# Minibinder substitutions against a plant leucine-rich repeat protein

The target was the leucine-rich repeat-containing N-terminal plant-type domain-containing protein from Pentapetalae.

Target sequence: MHLDIRNNRISGPLPNDFGRLPMLSRALLSGNKITGHIPDSVSRIYRLADLDLSRNQVSGPIPESLGISDLNLSRNALEGNIPDVFGVRSYFTVLDLSYNRLKGPIPKSMASASYIGHLDLSYNHLCGKIPVGDPFDHLEASSFVYNDCLCGKPLKACGY

Starting binder sequence: MNAKSEYKVLKYFLKAGVEAIKKRKKNNGDDGDTSDEEIEDMEEILEEDDLSEEEFEKLEEKFKKLGVKIKIEL

Co-folded model of the target and the binder:
Amino acid sequence: MHLDIRNNRISGPLPNDFGRLPMLSRALLSGNKITGHIPDSVSRIYRLADLDLSRNQVSGPIPESLGISDLNLSRNALEGNIPDVFGVRSYFTVLDLSYNRLKGPIPKSMASASYIGHLDLSYNHLCGKIPVGDPFDHLEASSFVYNDCLCGKPLKACGY
Amino acid sequence: MNAKSEYKVLKYFLKAGVEAIKKRKKNNGDDGDTSDEEIEDMEEILEEDDLSEEEFEKLEEKFKKLGVKIKIEL
Repeated sequence: MHLDIRNNRISGPLPNDFGRLPMLSRALLSGNKITGHIPDSVSRIYRLADLDLSRNQVSGPIPESLGISDLNLSRNALEGNIPDVFGVRSYFTVLDLSYNRLKGPIPKSMASASYIGHLDLSYNHLCGKIPVGDPFDHLEASSFVYNDCLCGKPLKACGY
Repeated sequence: MNAKSEYKVLKYFLKAGVEAIKKRKKNNGDDGDTSDEEIEDMEEILEEDDLSEEEFEKLEEKFKKLGVKIKIEL
């Protein structure tokens, strides 16, 4: 099942029972006026491989259970920490969290992910050392700029 | 598959699309009786418990006619 509602000025929150679409594999919701939090029920959509909520007014935290290979949450009002949910069995092709209000560190577990094609954490309030590992060894500075105090490759070395 | 629960969630997004059309029409003024008739037809379809593939296709065509792109591929 594919749901495409892109660029339609649709407003209001996502429904709390959004997870009642178990066959949903692709959800393209970008470019609307969607508000509220990402419902925890999204974690129950086991077939969901592509979620694009970019360019909305979504707020609150990123749920801890989003194992989606193509995830675009950019240009929202998301806050809190990036969840530490990555590991050696994690796989993602796209993770775009840019232009939000995310804070705290980049989770060290992101360096254990099996594959990253595109990662963008720019324009947030992140701080700390950028993890070392294969995904991060190939990323450009543009993926990390405009945060509070990120350091380490591909940015300037951490002080002291 | 629990078709009733899935249709409830899908209807949420389709109804949100109709509300976006109604809000745009209110802000831009009257675009005639034709758009009101299309909106009434969509609201009538969306009140049914079940939606066939033909009804989804009808709704998609009506949205497109009114400048809204909503696509659901089952």

All structures and binding outcomes below came from computed predictions, not measurements.

## Ala20→Gln/Glu73→Thr

With Ala20→Gln/Glu73→Thr, the binder was predicted to bind more tightly than the starting design. Ala20, on its first helix, had rested against target Ile10. The longer glutamine lay along target Asn8 and Arg9 and hydrogen-bonded to the backbone of Arg9 and Ile10. On the binder's strand, Thr73 kept the backbone pairing with target His2 but gave up the glutamate's other contacts there, while binder Val68 left target Asn8. An amide suits exposed loop backbone, so Gln20 was the likelier contributor, although it was not tested alone. This candidate became the template, the design on which further substitutions were made.

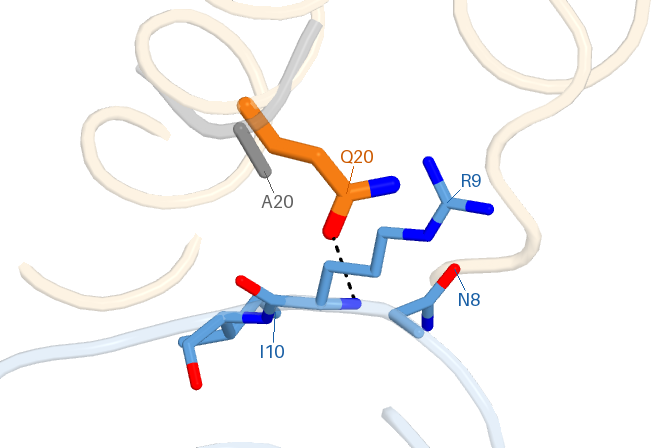
Ala20→Gln beside target Asn8, Arg9 and Ile10, with the old side chain gray, the new one orange and target residues blue. Here and below, any dashes link polar atoms that lie close in one sampled model; some don't hold up in repeat predictions, and the text doesn't count them.

## Ala16→Leu/Gln20→Glu/Lys64→Glu

Ala16→Leu/Gln20→Glu/Lys64→Glu left predicted binding essentially unchanged, and the template was kept. Glu20 still touched target Arg9 but lost the hydrogen bonds to the loop backbone. Meanwhile, binder Leu16 and Ile70 settled against target Ile10, and binder Lys23 bonded to target Ser11, so gains may have offset losses. Position 64, on the third helix, stayed outside the interface.

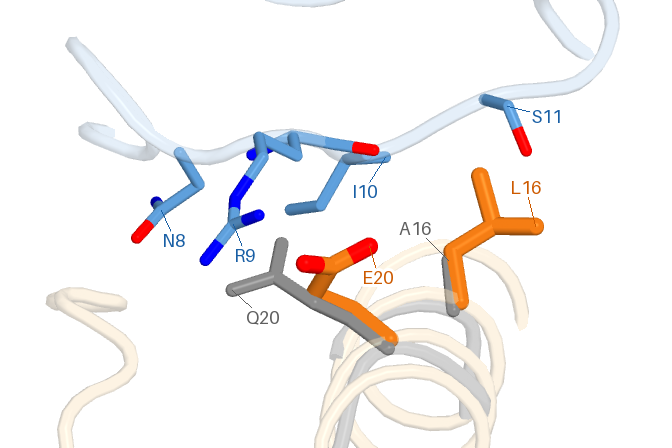
Gln20→Glu and Ala16→Leu along target Asn8 to Ser11.

## Val9→Met/Leu10→Met

Val9→Met/Leu10→Met brought a large predicted loss. On the first helix, Val9 had touched target Asp17, Phe18 and Leu21, and methionine traded Asp17 for Pro15. Binder Met10 lost the leucine's hold on target Met1 and Leu21, and binder Phe13 came away from target Pro15. New contacts elsewhere did not compensate. Branched side chains may fit this hydrophobic patch better than flexible methionines.

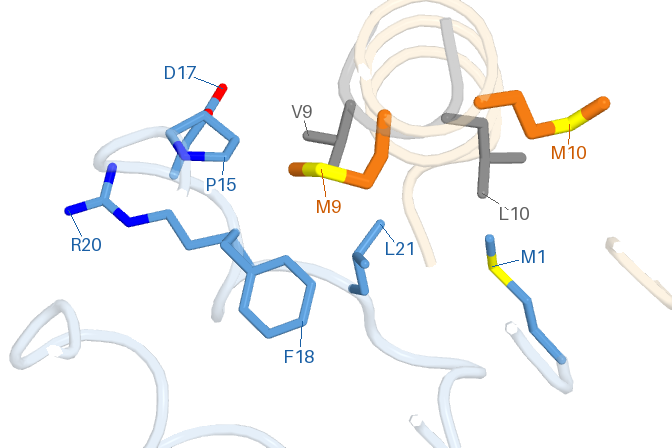
Val9→Met/Leu10→Met near target Met1, Pro15, Asp17, Phe18 and Leu21.

## Val9→Ile/Glu19→Asn

Predicted affinity was higher with Val9→Ile/Glu19→Asn, which became the template. Ile9 retained the valine's partners and also reached target Arg20, plausibly because it added a carbon while preserving the branched shape. Binder Ala16 now rested on target Ile10, and binder Gln20 gained a hydrogen bond to target Asn8. Position 19 had no stable contact before or after, which pointed to Ile9 without isolating it.

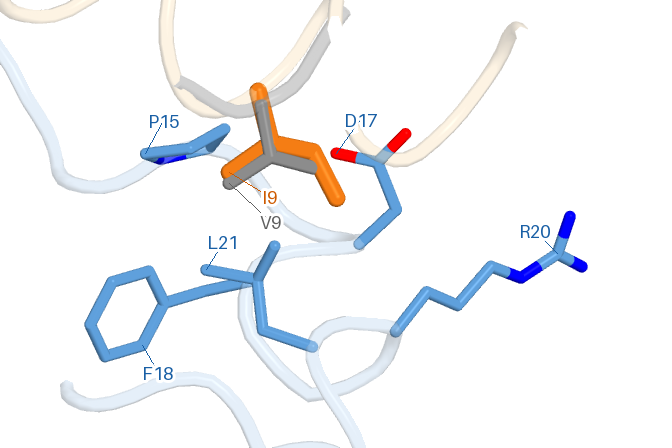
Val9→Ile among target Asp17, Phe18, Arg20 and Leu21.

## Glu6→Met/Gln20→Arg

The Glu6→Met/Gln20→Arg candidate underperformed badly in silico. Early in the first helix, Met6 touched target Met1 and Leu21, where glutamate had touched Leu21 and Pro22. Binder Arg20 bonded to target Asn8 and the Asn7 backbone but abandoned Arg9 and Ile10. Arginine may have been too long for the glutamine's site, though either substitution could have been costly.

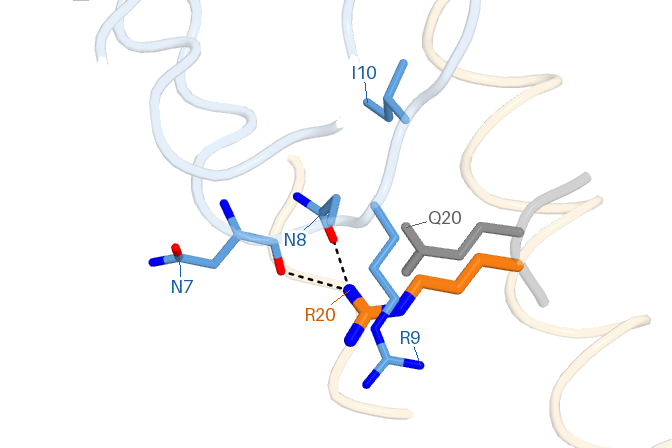
Gln20→Arg next to target Asn7, Asn8, Arg9 and Ile10.

## Met1→Gln/Lys69→Leu/Leu74→Arg

Predicted binding was sharply reduced by Met1→Gln/Lys69→Leu/Leu74→Arg. In the loop before the binder's strand, Leu69 removed a positive charge near target Arg6 and kept the backbone bond to target Asn8, which looked harmless. The binder's terminal residues had little or no target contact in either form. Binder Gln20 lost its bond to target Asn8, but the contacts did not explain so large a drop.

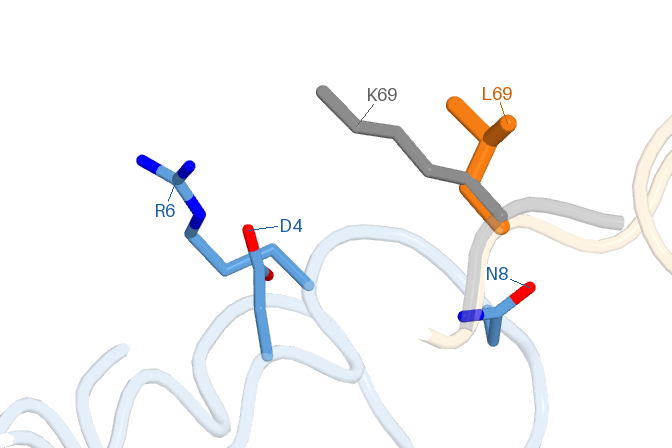
Lys69→Leu with target Asp4, Arg6 and Asn8.

## Asn28→Glu/Lys71→Thr

Asn28→Glu/Lys71→Thr performed about as well as the template in silico and was not adopted. Position 28, on the first helix, had no lasting target contact. Position 71, on the strand, paired with target Asp4 through backbone atoms, which probably explains why threonine could stand in for lysine.

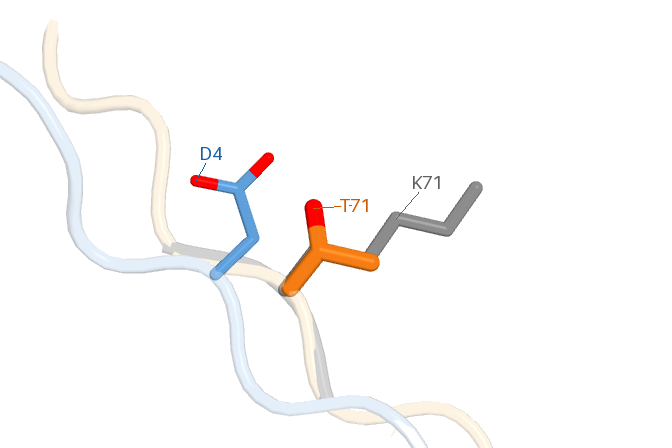
Lys71→Thr opposite target Asp4.

## Ile9→Met/Leu10→Ile/Lys71→Ala

The binder carrying Ile9→Met/Leu10→Ile/Lys71→Ala was predicted to bind far more weakly. Met9 exchanged target Arg20 for Pro15, Ile10 kept target Met1 but lost Leu21, and Ala71 preserved the strand pairing. As in the earlier Met9 candidate, binder Phe13 lost target Pro15, suggesting that methionine intruded on the ring's space. Both candidates also altered position 10, however, so the effects could not be separated.

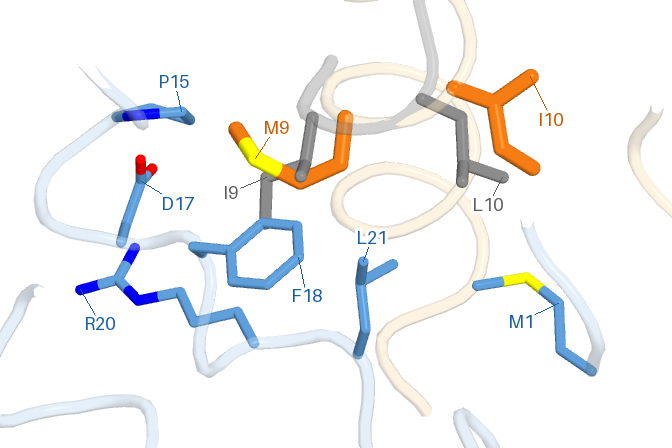
Ile9→Met/Leu10→Ile facing target Met1, Pro15, Phe18, Arg20 and Leu21.

## Tyr12→Arg/Phe13→Gly

Tyr12→Arg/Phe13→Gly gave a severe predicted loss, and the binder could not be placed reliably on the target. In the template's first helix, Tyr12 had bonded to the backbone of target Pro13 and leaned on Pro15, while Phe13 had nestled among target Leu3, Ile5, Leu14, Pro15 and Phe18. Removing both rings probably emptied the hydrophobic center of the interface, and glycine may also have loosened the helix.

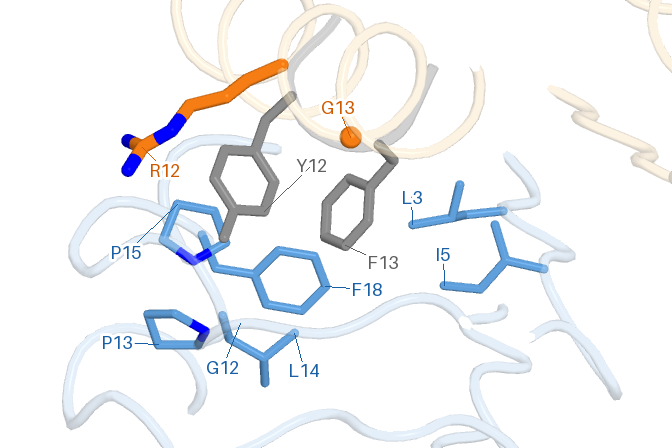
Tyr12→Arg/Phe13→Gly laid onto the template's pose, near target Leu3, Ile5, Pro13, Pro15 and Phe18.

## Gln20→Ser/Arg24→Thr/Lys71→Thr

Gln20→Ser/Arg24→Thr/Lys71→Thr lowered predicted affinity. Ser20 touched target Arg9 and Ile10 but made none of the glutamine's hydrogen bonds, presumably for lack of reach. A helical turn away, Thr24 gained a bond to target Arg9, and on the strand Thr71 kept its backbone pairing. The new bond apparently did not make up for those lost.

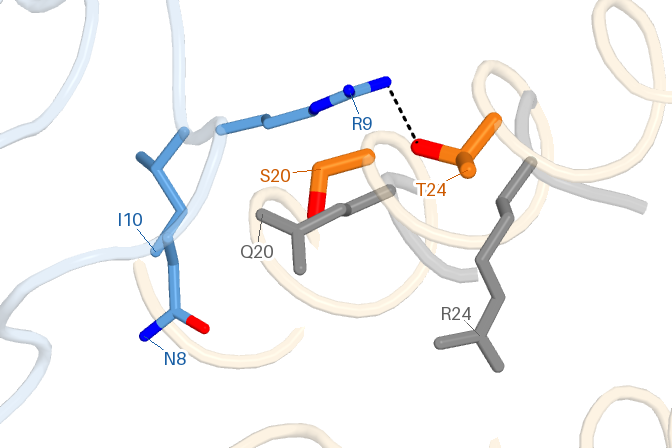
Gln20→Ser/Arg24→Thr alongside target Asn8, Arg9 and Ile10.

## Tyr12→Trp/Lys23→Glu/Ile70→Val

For Tyr12→Trp/Lys23→Glu/Ile70→Val, predicted binding was greatly reduced. Trp12 spread over target Ile10, Leu14 and Pro15 but lacked the tyrosine's bond to the Pro13 backbone, and binder Phe13 lost target Pro15. The bulkier ring may have crowded its neighbor. Glu23 gave up a glancing contact with target Ser11 and Val70 still met target Ile5, but neither could be excluded as a cause.

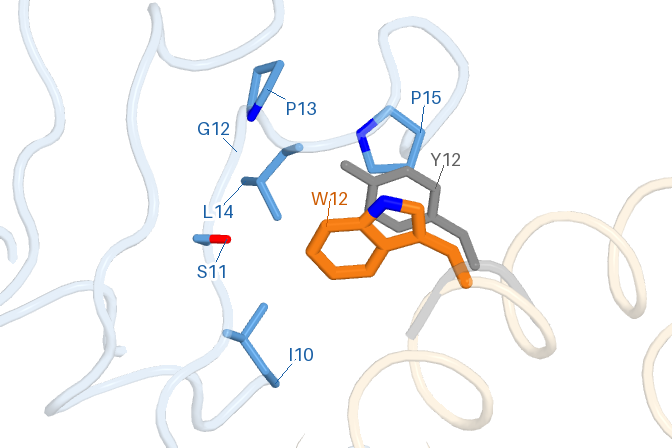
Tyr12→Trp against the target loop from Ile10 to Pro15.

## Ala3→Ser/Lys23→Arg

Ala3→Ser/Lys23→Arg made no appreciable difference to predicted affinity, so the template stood. Position 3, in the binder's opening loop, did not engage the target. Arg23 kept the lysine's charge and merely grazed target Arg9 and Ser11, consistent with a peripheral role.

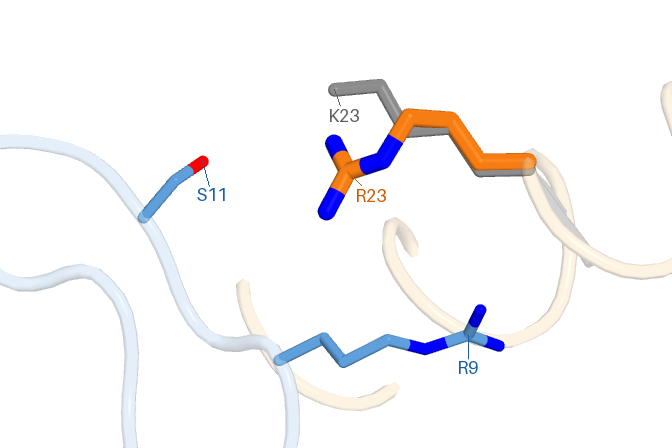
Lys23→Arg near target Arg9 and Ser11.

## Ile9→Pro/Ile72→Thr

A steep predicted loss followed Ile9→Pro/Ile72→Thr, with no dependable model of the complex. Ile9 had covered target Asp17, Phe18, Arg20 and Leu21, and Ile72 had reached from the strand to target Leu3. Proline lacks the backbone hydrogen that a helix needs, and threonine is smaller and more polar than isoleucine, so both binding elements may have suffered.

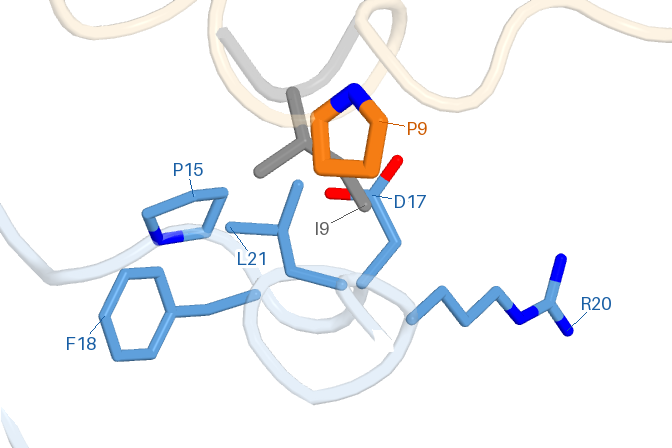
Ile9→Pro with target Asp17, Phe18, Arg20 and Leu21.

## Phe13→Leu/Lys69→Leu

Phe13→Leu/Lys69→Leu underperformed the template in silico by a wide margin. Leu13 reached only target Leu3, losing Ile5, Leu14, Pro15 and Phe18, which suggested that hydrophobicity without the ring's breadth was insufficient. Binder Ala16 left target Ile10, and binder Gln20 lost its bond to target Asn8. Leu69 kept its backbone bond to that asparagine, but it had appeared in another large predicted loss and may have contributed.

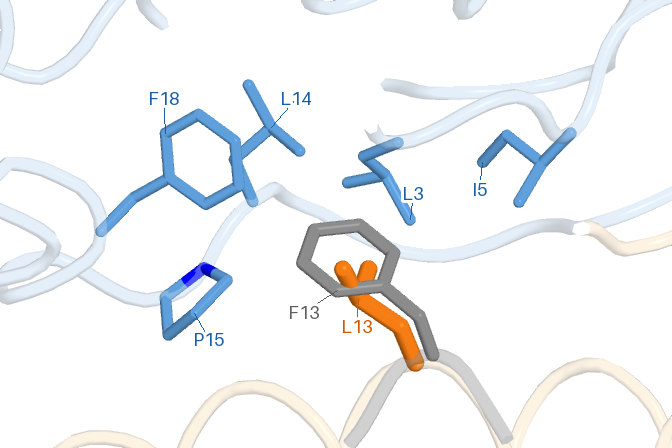
Phe13→Leu amid target Leu3, Ile5, Leu14, Pro15 and Phe18.

## Asn2→Leu/Arg24→Thr/Glu37→Lys

Asn2→Leu/Arg24→Thr/Glu37→Lys improved predicted binding and was carried forward as the template. None of the replaced residues had held a stable target contact. Leu2, in the opening loop, now gave target Met1 a nonpolar partner, and Thr24 hydrogen-bonded to target Arg9, which plausibly prefers a hydroxyl to another arginine. Lys37, on the second helix, stayed clear. Binder Ile70 took over target Ile10 from binder Ala16, and the bond from Gln20 to target Asn8 lapsed. The gain may have come from extending both ends of the interface.

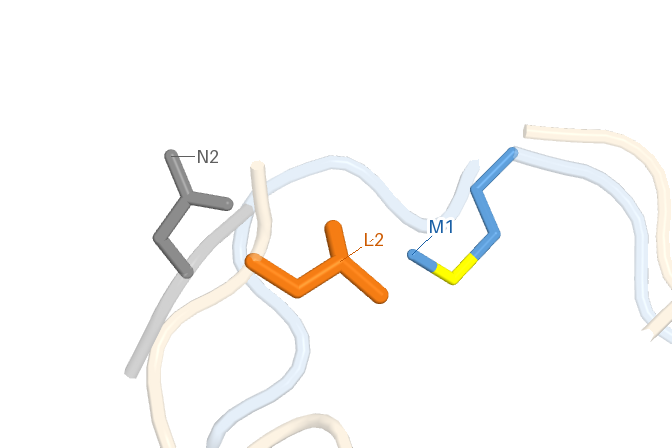
Asn2→Leu beside target Met1.

## Glu6→Phe/Ile70→Phe/Lys71→Arg

Predicted affinity was far lower with Glu6→Phe/Ile70→Phe/Lys71→Arg. Like methionine before it, Phe6 touched target Met1 and Leu21 and left Pro22. It may have displaced its neighbors, since binder Leu2 lost target Met1 and binder Leu10 lost both Met1 and Leu21. Phe70 retained target Ile5 but not Ile10, and Arg71 maintained the strand pairing. A new salt bridge from binder Lys8 to target Asp17 did not rescue the candidate.

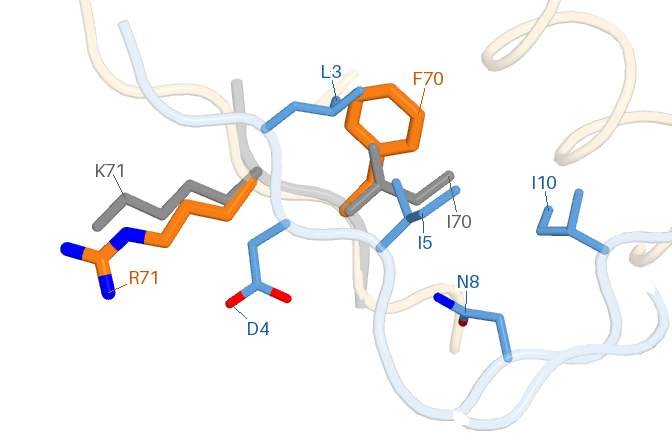
Ile70→Phe/Lys71→Arg by target Leu3, Asp4, Ile5, Asn8 and Ile10.

## Leu10→Phe/Gln20→Thr

The Leu10→Phe/Gln20→Thr candidate was predicted to bind more weakly. Phe10 kept the leucine's partners, but binder Leu2 lost target Met1 and binder Glu6 lost target Pro22. Thr20 held the backbone bond to target Arg9 while losing Asn8 and Ile10. Excess bulk at position 10, short reach at position 20, or both could have been responsible.

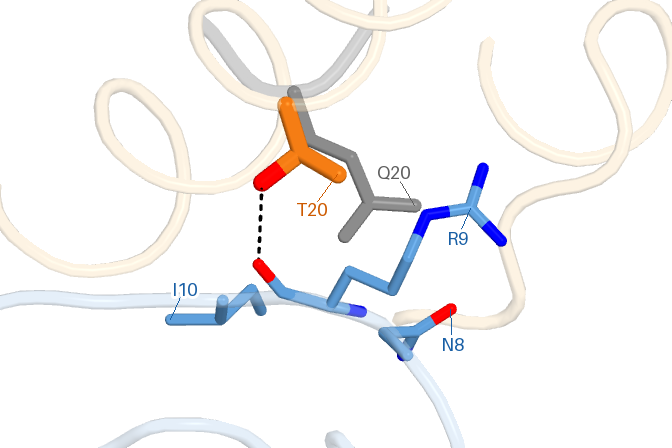
Gln20→Thr facing target Asn8, Arg9 and Ile10.

## Lys23→Arg/Glu54→Lys/Lys71→Thr

With Lys23→Arg/Glu54→Lys/Lys71→Thr, predicted binding was about the same, and the template was retained. Arg23 added a hydrogen bond to the backbone of target Arg9, perhaps too exposed to matter much. Lys54, on the third helix, lay off the interface, and Thr71 again preserved the pairing with target Asp4.

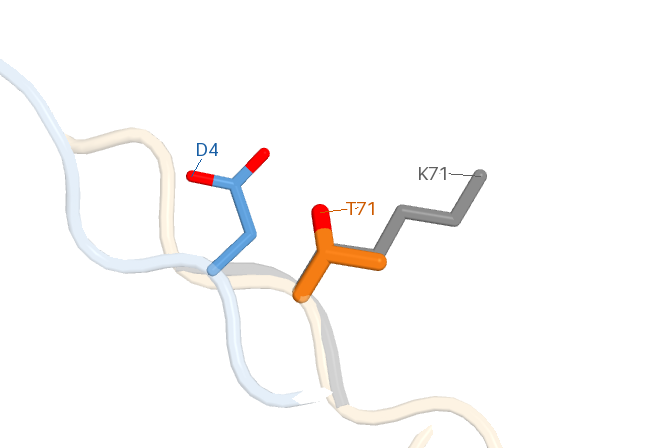
Lys71→Thr across from target Asp4.

## The resulting design and the target's preferences

The best design carried Asn2→Leu/Val9→Ile/Glu19→Asn/Ala20→Gln/Arg24→Thr/Glu37→Lys/Glu73→Thr. It was predicted to bind far more tightly than the starting binder, and its interface was modelled with confidence.

Final binder sequence: MLAKSEYKILKYFLKAGVNQIKKTKKNNGDDGDTSDKEIEDMEEILEEDDLSEEEFEKLEEKFKKLGVKIKITL

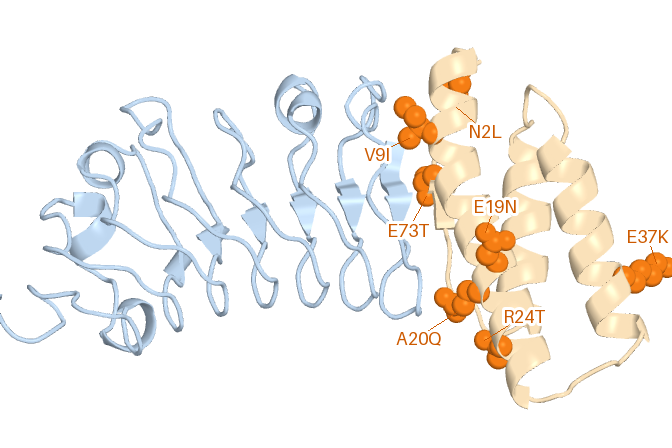
The whole complex, with the target pale blue, the binder pale orange and side chains that differ from the start as orange spheres.

The predictions favored a first helix that fitted the target's hydrophobic patch closely: a broad Phe13 at the center, branched Ile9 and Leu10 against target Leu21, and Tyr12 bonding to the backbone of target Pro13. At one end they favored keeping Glu6 against target Pro22, with a nonpolar Leu2 on target Met1. At the other they favored neutral hydrogen-bonding side chains, Gln20 and Thr24, facing the loop around target Arg9. The binder's strand paired with target His2 and Asp4 through its backbone, so positions 71 and 73 accepted threonine, while Ile70 and Ile72 supplied nonpolar contact with target Leu3, Ile5 and Ile10.

Because substitutions were always combined, the warnings for individual binder positions remained inferences. The predictions disfavored methionine or proline at 9, replacing Leu10, Tyr12 or Phe13, large hydrophobic residues at 6, shorter side chains or arginine at 20, leucine at 69, and exchanging the isoleucines at 70 and 72. Overall, they favored added contacts that left the packing around binder Leu10 and Phe13 intact.